Researcher: A helix-borne phenylalanine, with leucine and isoleucine side chains nearby, marks this site on the bacterial HEPN domain protein YutE. The binder is a nanobody.

The target sequence is: MIDKTLVRNKLKKLEQYVEELKNIRELSFEEFQKNIVIKRFIERNLELAIQQMIDVCKHIVSRLNLREPNSYADCFEILGEKRIVSEENLEKYKNMAKFRNLLIHIYDTVSDKIVFEIFKDNLSDFDSFIEEIKKAFNL

The starting nanobody is: EVQLVESGGGLVQPGGSLTLSCAASGFTISDNLMAWYRQAPGKKRELVAFIWGGNFISYMDSVKGRFTISRDNAKNSVYLQMNSLRAEDTAVYYCAAISYDTARESWGQGTLVTVSS

In silico complex, binder last:
């Protein structure tokens, strides 16, 4: 069975990283690019939030003896196969894993636009993940 | 071997339209961020548009509303529909791919678009 205390703690950290991002006031893309401190803070909090999602996914897959994932995105695919996460949100979670890989190797304007776009428009995907995992395991 | 082959470039009048195509081989485009870049004479290569993750699309401001990036996973191809073309859109257009798993960059040879009366 899953370790509920471990999962609760990781979801709490995930929630904290996302709330810190939500507390940043409205920011234009130009402002984001010009302020290295804000930019690094956003990048780091997104990376940390996504890492919590990945750690939760890996824990569940391991504890339930599910098939071996061949990538972080495939880990979320496995959760979708087992209906632990909804089909409606599955692609969003897989995209977060793909983004995390890009973030590690990020180059130039492409990375800045992706980071800013997720920060501006996709923070609610983290909330959806938290809610779905809590529901699936009665947390 | 990994290849990206652009096509569809040519001479077009201002206000006209062109569709650029980028056919990929040796890899699956759904495993990559796919992008269009352009380089005008005497200028640095610049990002035009990119698509990743199935539902994330971004454009540079000067082409927003006029250009549309799309992809067809079954044909392993990416497209750039360019409408309301202007003289300043004249450039060599390059297709690029960045692998999610390895961050390897792959580039096409480019296709020339000339917007001229």
């Amino acid at each position: 069975m899953i370790d509920k205390t471990l999962v609760r703690n990781k979801l709490k950290k995930l929630e904290q990283y996302v709330e810190e991002l939500k507390n940043i006031r409205e920011l234009s893309f130009e402002e984001f690019q010009k302020n290295i401190v804000i930019k690094r803070f956003i990048e780091r909090n997104l990376e940390l939030a996504i890492q919590q999602m990945i750690d939760v996914c890996k824990h569940i897959v391991s504890r339930l003896n599910l098939r071996e994932p061949n990538s972080y995105a495939d880990c979320f695919e496995i959760l979708g196969e087992k209906r632990i996460v909804s089909e409606e949100n599955l692609e969003k979670y897989k995209n977060m894993a793909k983004f995390r890989n890009l973030l590690i190797h990020i180059y130039d304007t492409v990375s800045d636009k992706i980071v800013f776009e997720i920060f501006k428009d996709n923070l609610s995907d983290f909330d959806s993940f938290i809610e779905e995992i809590k529901k699936a395991f009665n947390l | 071997e990994v290849q990206l082959v652009e096509s569809g470039g040519g001479l077009v009048q201002p206000g006209g339209s062109l569709t650029l195509s980028c056919a990929a081989s040796g890899f699956t485009i759904s495993d990559n961020l796919m992008a269009w870049y352009r380089q005008a004479p005497g200028k640095k290569r610049e990002l035009v548009a990119f698509i990743w993750g199935g539902n994330f699309i971004s454009y540079m401001d000067s082409v927003k509303g006029r250009f549309t990036i799309s992809r067809d996973n079954a044909k392993n191809s990416v497209y750039l529909q360019m409408n309301s073309l202007r003289a300043e859109d004249t450039a060599v257009y390059y297709c690029a791919a960045i692998s999610y798993d390895t961050a390897r960059e792959s580039w096409g040879q480019g296709t020339l678009v000339t917007v001229s009366s």

How do they meet?

Modeller: Every structure and binding effect here is computed rather than measured, and may be mistaken. Numbering is sequential along each chain, with no antibody scheme. That phenylalanine is target Phe99, which the binder's Trp52 touches along with Asn95 and Ile114. Binder Leu33, Leu47 and Phe50 gather around target Val110, while the CDR3 loop reaches target Lys98, Asn101, Leu102 and His105.

Researcher: Binder Ser99, in CDR3, only grazes target Leu102. True or false: S99I would cost some binding.

Modeller: True, binding is predicted to fall. The mutant has no reliable placement on the target, so contacts cannot explain the loss. A bulky, branched side chain may fit this loop poorly.

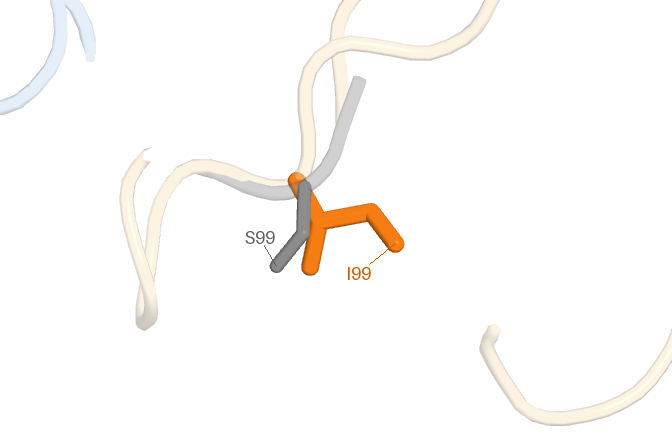
The S99I swap, with the old side chain gray and the new one orange; target residues, blue in close-ups, are too distant to appear here. These views use one predicted model apiece and draw its polar contacts as dashes; the text counts only contacts that most of the models share.

Researcher: Next door, binder Tyr100 rests against target Lys98 and Leu102, with a backbone hydrogen bond to Asn101. Does Y100F help or hurt?

Modeller: It hurts in the prediction, and the binding arrangement becomes uncertain. Phenylalanine lacks only the hydroxyl, which suggests that this group contributes something.

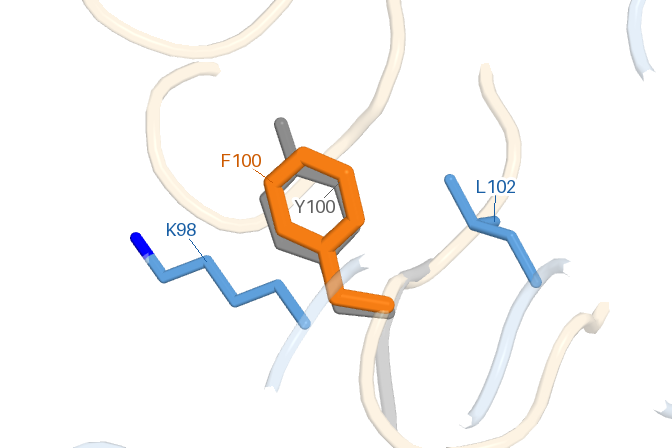
Y100F beside target Lys98 and Leu102.

Researcher: Binder Leu33, in CDR1, touches target Val110. Does L33I make the nanobody stick better?

Modeller: No, predicted binding is worse, and no dependable complex emerges. Both side chains are hydrophobic and equal in size, so branching nearer the backbone may be the difficulty.

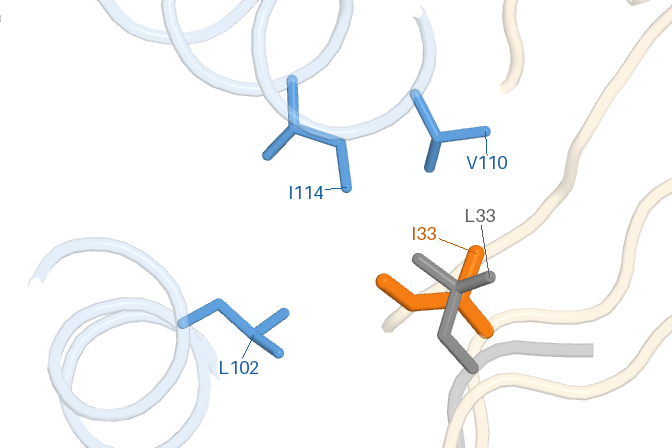
L33I with target Leu102, Val110 and Ile114.

Researcher: Binder Phe56, in CDR2, lies against target Asn95. Which way does binding move with F56M?

Modeller: Upward: predicted binding improves, and this mutant becomes the current lead. Met56 only brushes target Asn95 and Asn122, but binder Ser58 gains a hydrogen bond to target Glu117, and binder Met60 meets target Thr109. Replacing a rigid ring with a flexible chain may let the neighbouring residues settle closer.

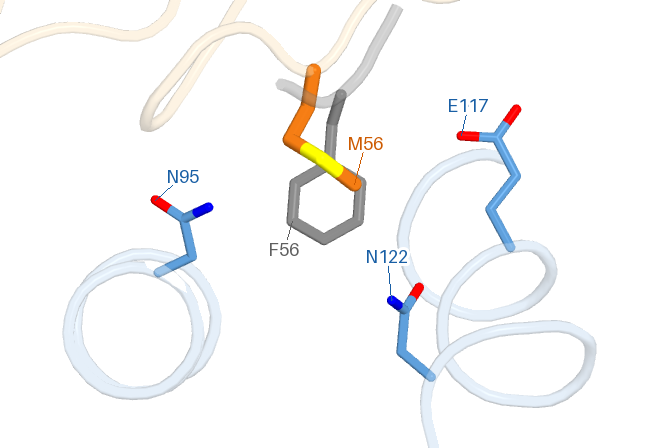
F56M with target Asn95, Glu117 and Asn122.

Researcher: Binder Tyr59, also in CDR2, makes glancing contact with target Lys113. Where does Y59I land relative to the current lead?

Modeller: Above it in predicted binding, so Ile59 is carried forward with Met56. It has no lasting target contact, and binder Met60 loses its contact with target Thr109. The contacts do not explain this gain.

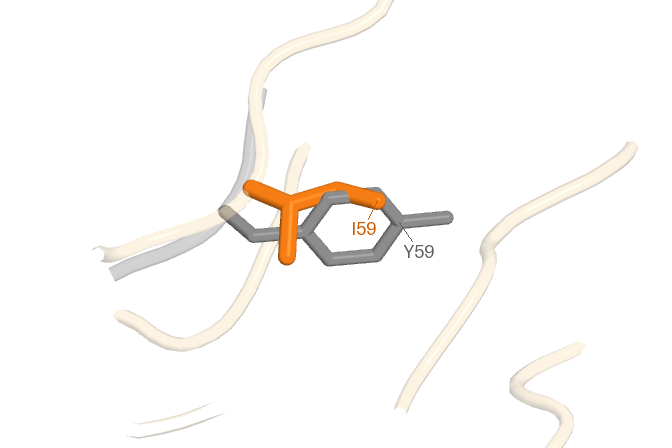
Y59I, with no target residue near enough to draw.

Researcher: Binder Tyr100 still touches target Lys98 and Leu102 and bonds to Asn101. Could Y100T give a tighter hold?

Modeller: No, the modelled hold is far looser. Yet threonine keeps those contacts, binder Trp52 gains target Ile118, and binder Glu105 no longer sits near the like charge of target Asp108. The contacts leave the loss unexplained, though a small side chain probably covers less surface than the ring.

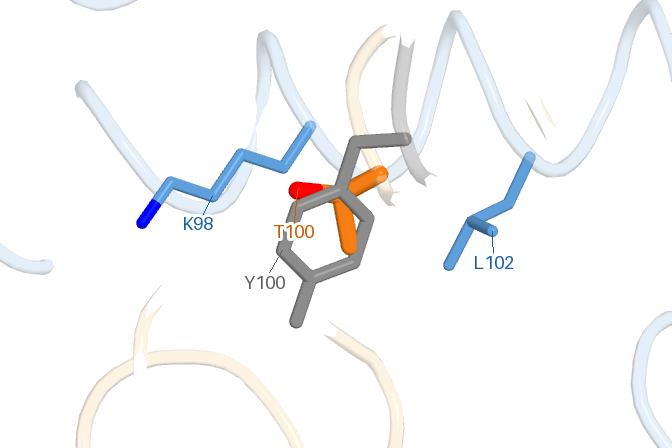
Y100T beside target Lys98 and Leu102.

Researcher: In the binder's CDR2, Trp52 sits against target Asn95, Phe99 and Ile114, while Gly54 makes backbone hydrogen bonds to target Glu91 and Asn95. True or false: W52S with G54E would cost binding.

Modeller: True, and the predicted loss is large, with no trustworthy placement. Serine removes a broad hydrophobic surface, and glutamate could repel target Glu91 or strain the loop. Neither swap can be blamed alone.

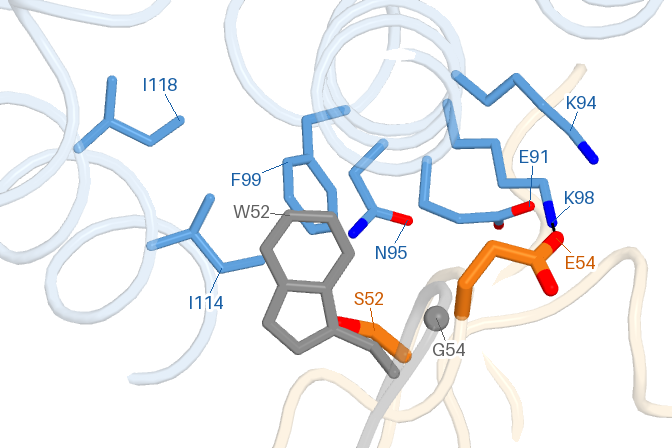
W52S and G54E with target residues including Glu91, Asn95, Phe99 and Ile114.

Researcher: Binder Asn32, in CDR1, has no consistent contact with the target. Does N32Y help or hurt?

Modeller: Neither: predicted binding is about the same, and the swap is not kept. Tyrosine also finds no partner. Binder Lys64 is no longer near target Lys113, but separating those positive charges brings no evident benefit.

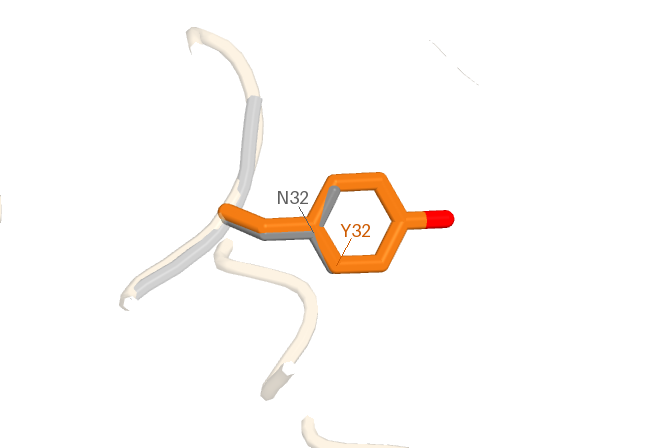
N32Y, with no target residue close enough to show.

Researcher: Binder Trp52 meets target Asn95, Phe99 and Ile114, and binder Ser99 skims target Leu102. Does W52N with S99N make the nanobody stick better?

Modeller: No, computed binding is much worse, and the complex cannot be placed with confidence. A small polar amide seems a poor substitute for tryptophan on a hydrophobic patch, although S99N may contribute too.

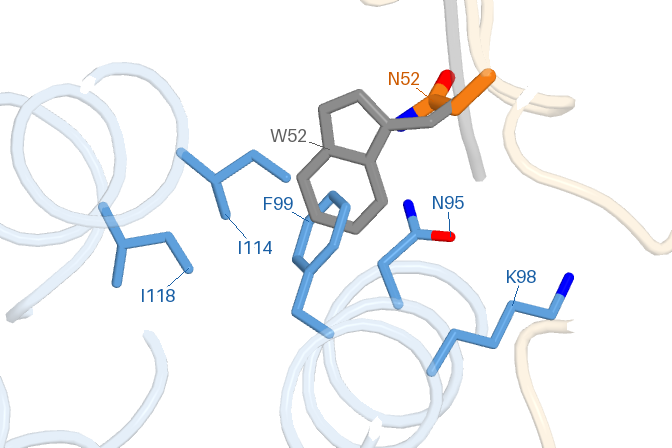
W52N with target Asn95, Lys98, Phe99, Ile114 and Ile118.

Researcher: Y100Q replaces the binder's ring against target Lys98 and Leu102 with a flexible polar chain. In which direction does binding go, if any?

Modeller: Downward: predicted binding deteriorates. Glutamine keeps both contacts and the backbone bond to target Asn101. Binder Trp52 also reaches target Leu102, and binder Glu105 parts from target Asp108. None of that explains a loss, but glutamine may fit less snugly than tyrosine.

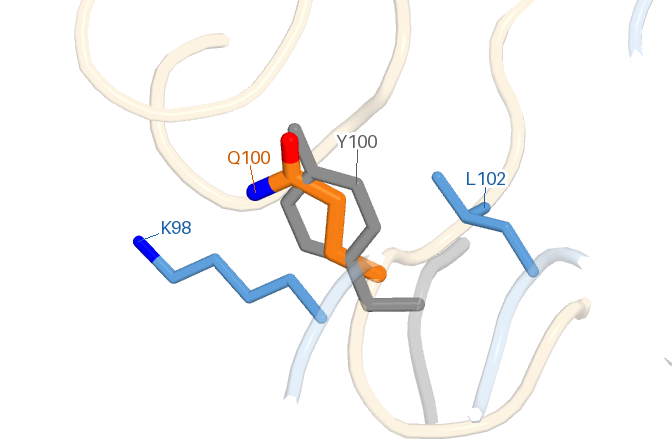
Y100Q beside target Lys98 and Leu102.

Researcher: Binder Met34, in CDR1, has no regular target partner, while Ala103, in CDR3, touches target His105 and Ile106. Where does M34V with A103G land against the current lead?

Modeller: Above it, by prediction, and both swaps join the current lead. Val34 has no regular partner either, while Gly103 trades alanine's packing for a backbone hydrogen bond to target His105. Binder Tyr100 also gains a backbone bond to that histidine, and binder Trp52 adds target Leu102 and Ile118. Glycine may let the loop approach more closely, but Val34 could act indirectly, so the credit belongs to the pair.

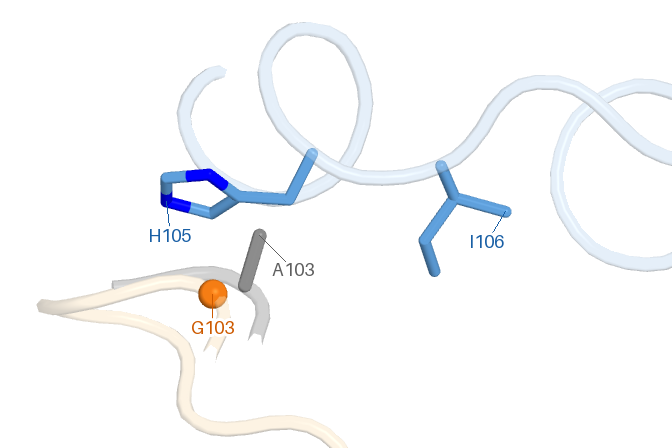
A103G beside target His105 and Ile106.

Researcher: Binder Trp52 now spans target Asn95, Phe99, Leu102, Ile114 and Ile118, and binder Ser99 brushes target His105. Could W52F with S99N tighten the hold?

Modeller: No, a far looser hold is expected. Phe52 keeps target Phe99, Leu102 and Ile114 and adds Lys98, but loses Asn95 and Ile118. Binder Asn99 grazes target Leu102, and binder Tyr100 loses its bond to target His105. The smaller ring may underfill the site, though the swaps' effects cannot be separated.

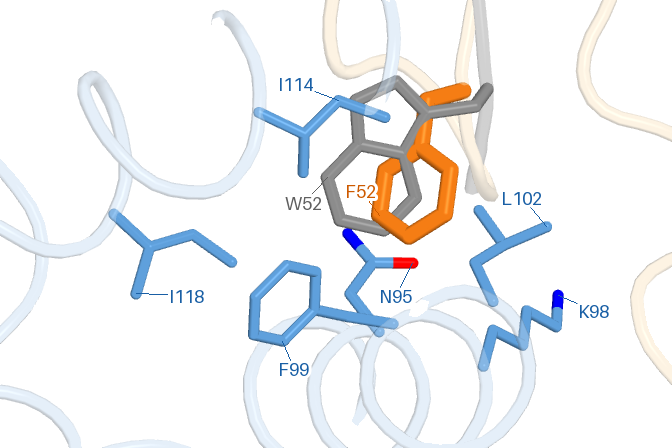
W52F with target residues including Lys98, Phe99, Leu102 and Ile114.

Researcher: True or false: W52H alone, replacing the binder's tryptophan across that same patch, would cost binding.

Modeller: True, predicted binding drops sharply. His52 retains only target Phe99. Binder Ile98 picks up target Leu102, but binder Tyr100 and Gly103 both lose their backbone bonds to target His105. Histidine is probably too small and polar for this surface.

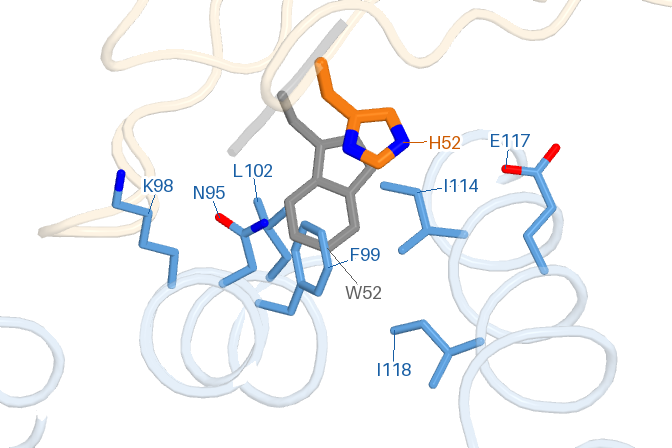
W52H with target residues including Asn95, Phe99, Leu102 and Ile114.

Researcher: W52L puts an aliphatic side chain where binder Trp52 covers target Phe99 and its neighbours. Does it help or hurt?

Modeller: It hurts predicted binding. Leu52 reaches only target Asn95 and Phe99, and the nanobody shifts. Binder Leu33, Leu47 and Phe50 all leave target Val110, gaining target Ile114, Lys113 and Glu117 respectively. Hydrophobic character apparently is not enough without tryptophan's breadth.

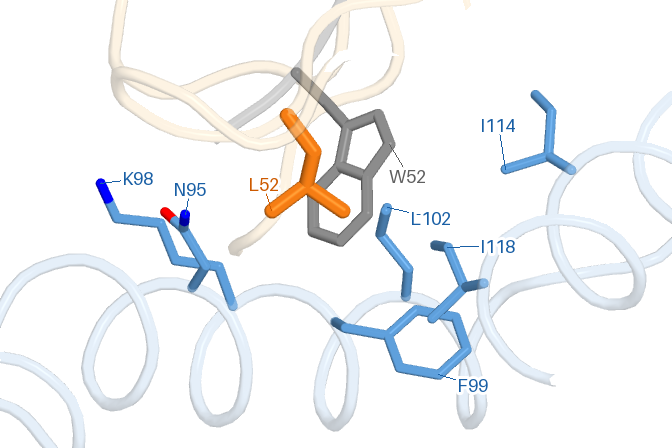
W52L with target residues including Asn95, Phe99, Ile114 and Ile118.

Researcher: Binder Glu105, in CDR3, makes no sustained target contact. Does reversing its charge with E105R make the nanobody stick better?

Modeller: No, predicted binding stays roughly where it is, and the current lead stands. Arg105 forms a salt bridge with target Asp108, while binder Gly103 loses its bond to target His105. These changes may offset each other.

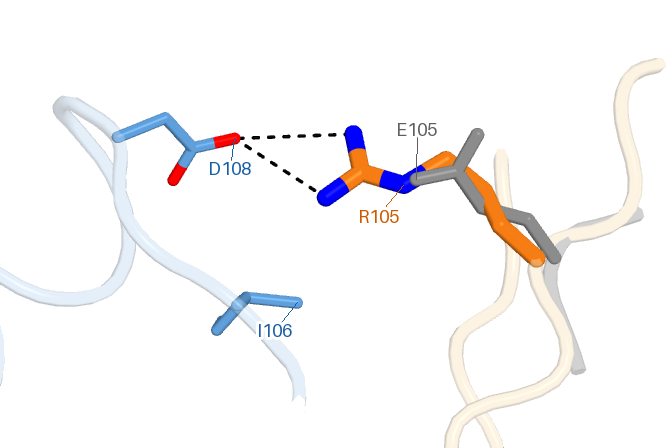
E105R with target Ile106 and Asp108.

Researcher: Binder Tyr100 lies against target Lys98 and Leu102, with its backbone bond to His105. Which way does Y100I take binding?

Modeller: Downward in the prediction. Isoleucine keeps those contacts, and binder Met56 settles against target Asn95. Binder Asp101 gains a backbone bond to target His105 as binder Gly103 loses its own. The contacts give no clear cause, but with phenylalanine, threonine and glutamine also falling short, tyrosine's ring and hydroxyl may both matter.

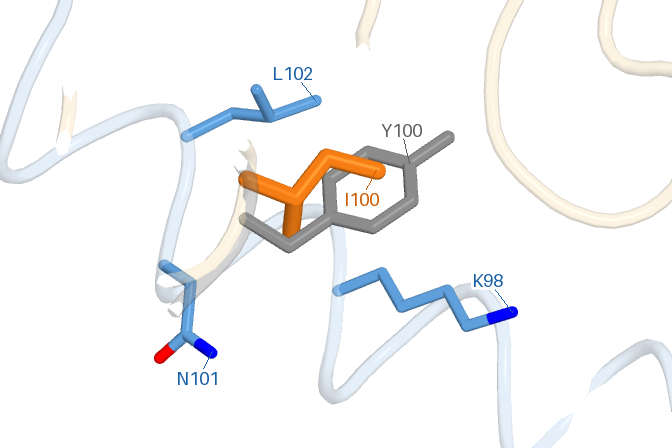
Y100I with target Lys98, Asn101 and Leu102.

Researcher: Which design is best overall?

Modeller: The one carrying M34V, F56M, Y59I and A103G. Its predicted binding is far better than the starting nanobody's, and its interface is modelled with confidence.

Its sequence is: EVQLVESGGGLVQPGGSLTLSCAASGFTISDNLVAWYRQAPGKKRELVAFIWGGNMISIMDSVKGRFTISRDNAKNSVYLQMNSLRAEDTAVYYCAAISYDTGRESWGQGTLVTVSS

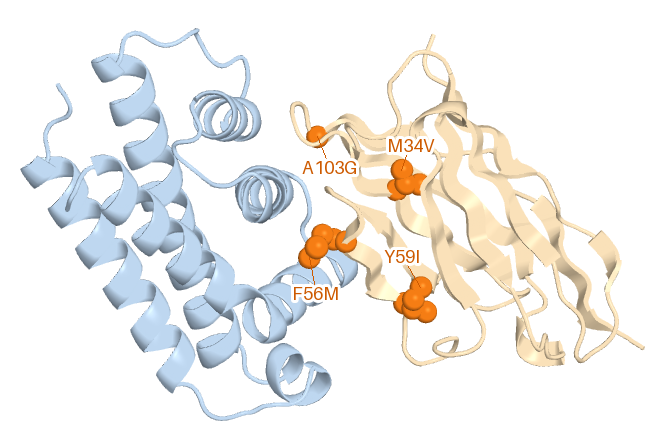
The whole final complex, with the target pale blue, the binder pale orange and the side chains that differ from the start as orange spheres.

Researcher: What does this target want from a binder?

Modeller: The predictions favor a broad tryptophan at binder position 52, covering target Asn95, Phe99, Leu102, Ile114 and Ile118, and tyrosine at 100 against target Lys98 and Leu102. The binder's hydrophobic Leu33, Leu47 and Phe50 surround target Val110. Hydrogen bonds complete the fit: binder Ser58 pairs with target Glu117, and backbone bonds link binder Gly54 to target Asn95, and binder Tyr100 and Gly103 to target His105.

In the binder, they also favor flexible methionine at 56, isoleucine at 59 for reasons unclear, and Val34 together with Gly103. They argue against smaller side chains at 52, replacing Tyr100, or putting isoleucine at 33 or 99. Adding a salt bridge to target Asp108 offers no clear predicted gain, so the priority is to preserve the aromatic packing and the backbone bonds around it.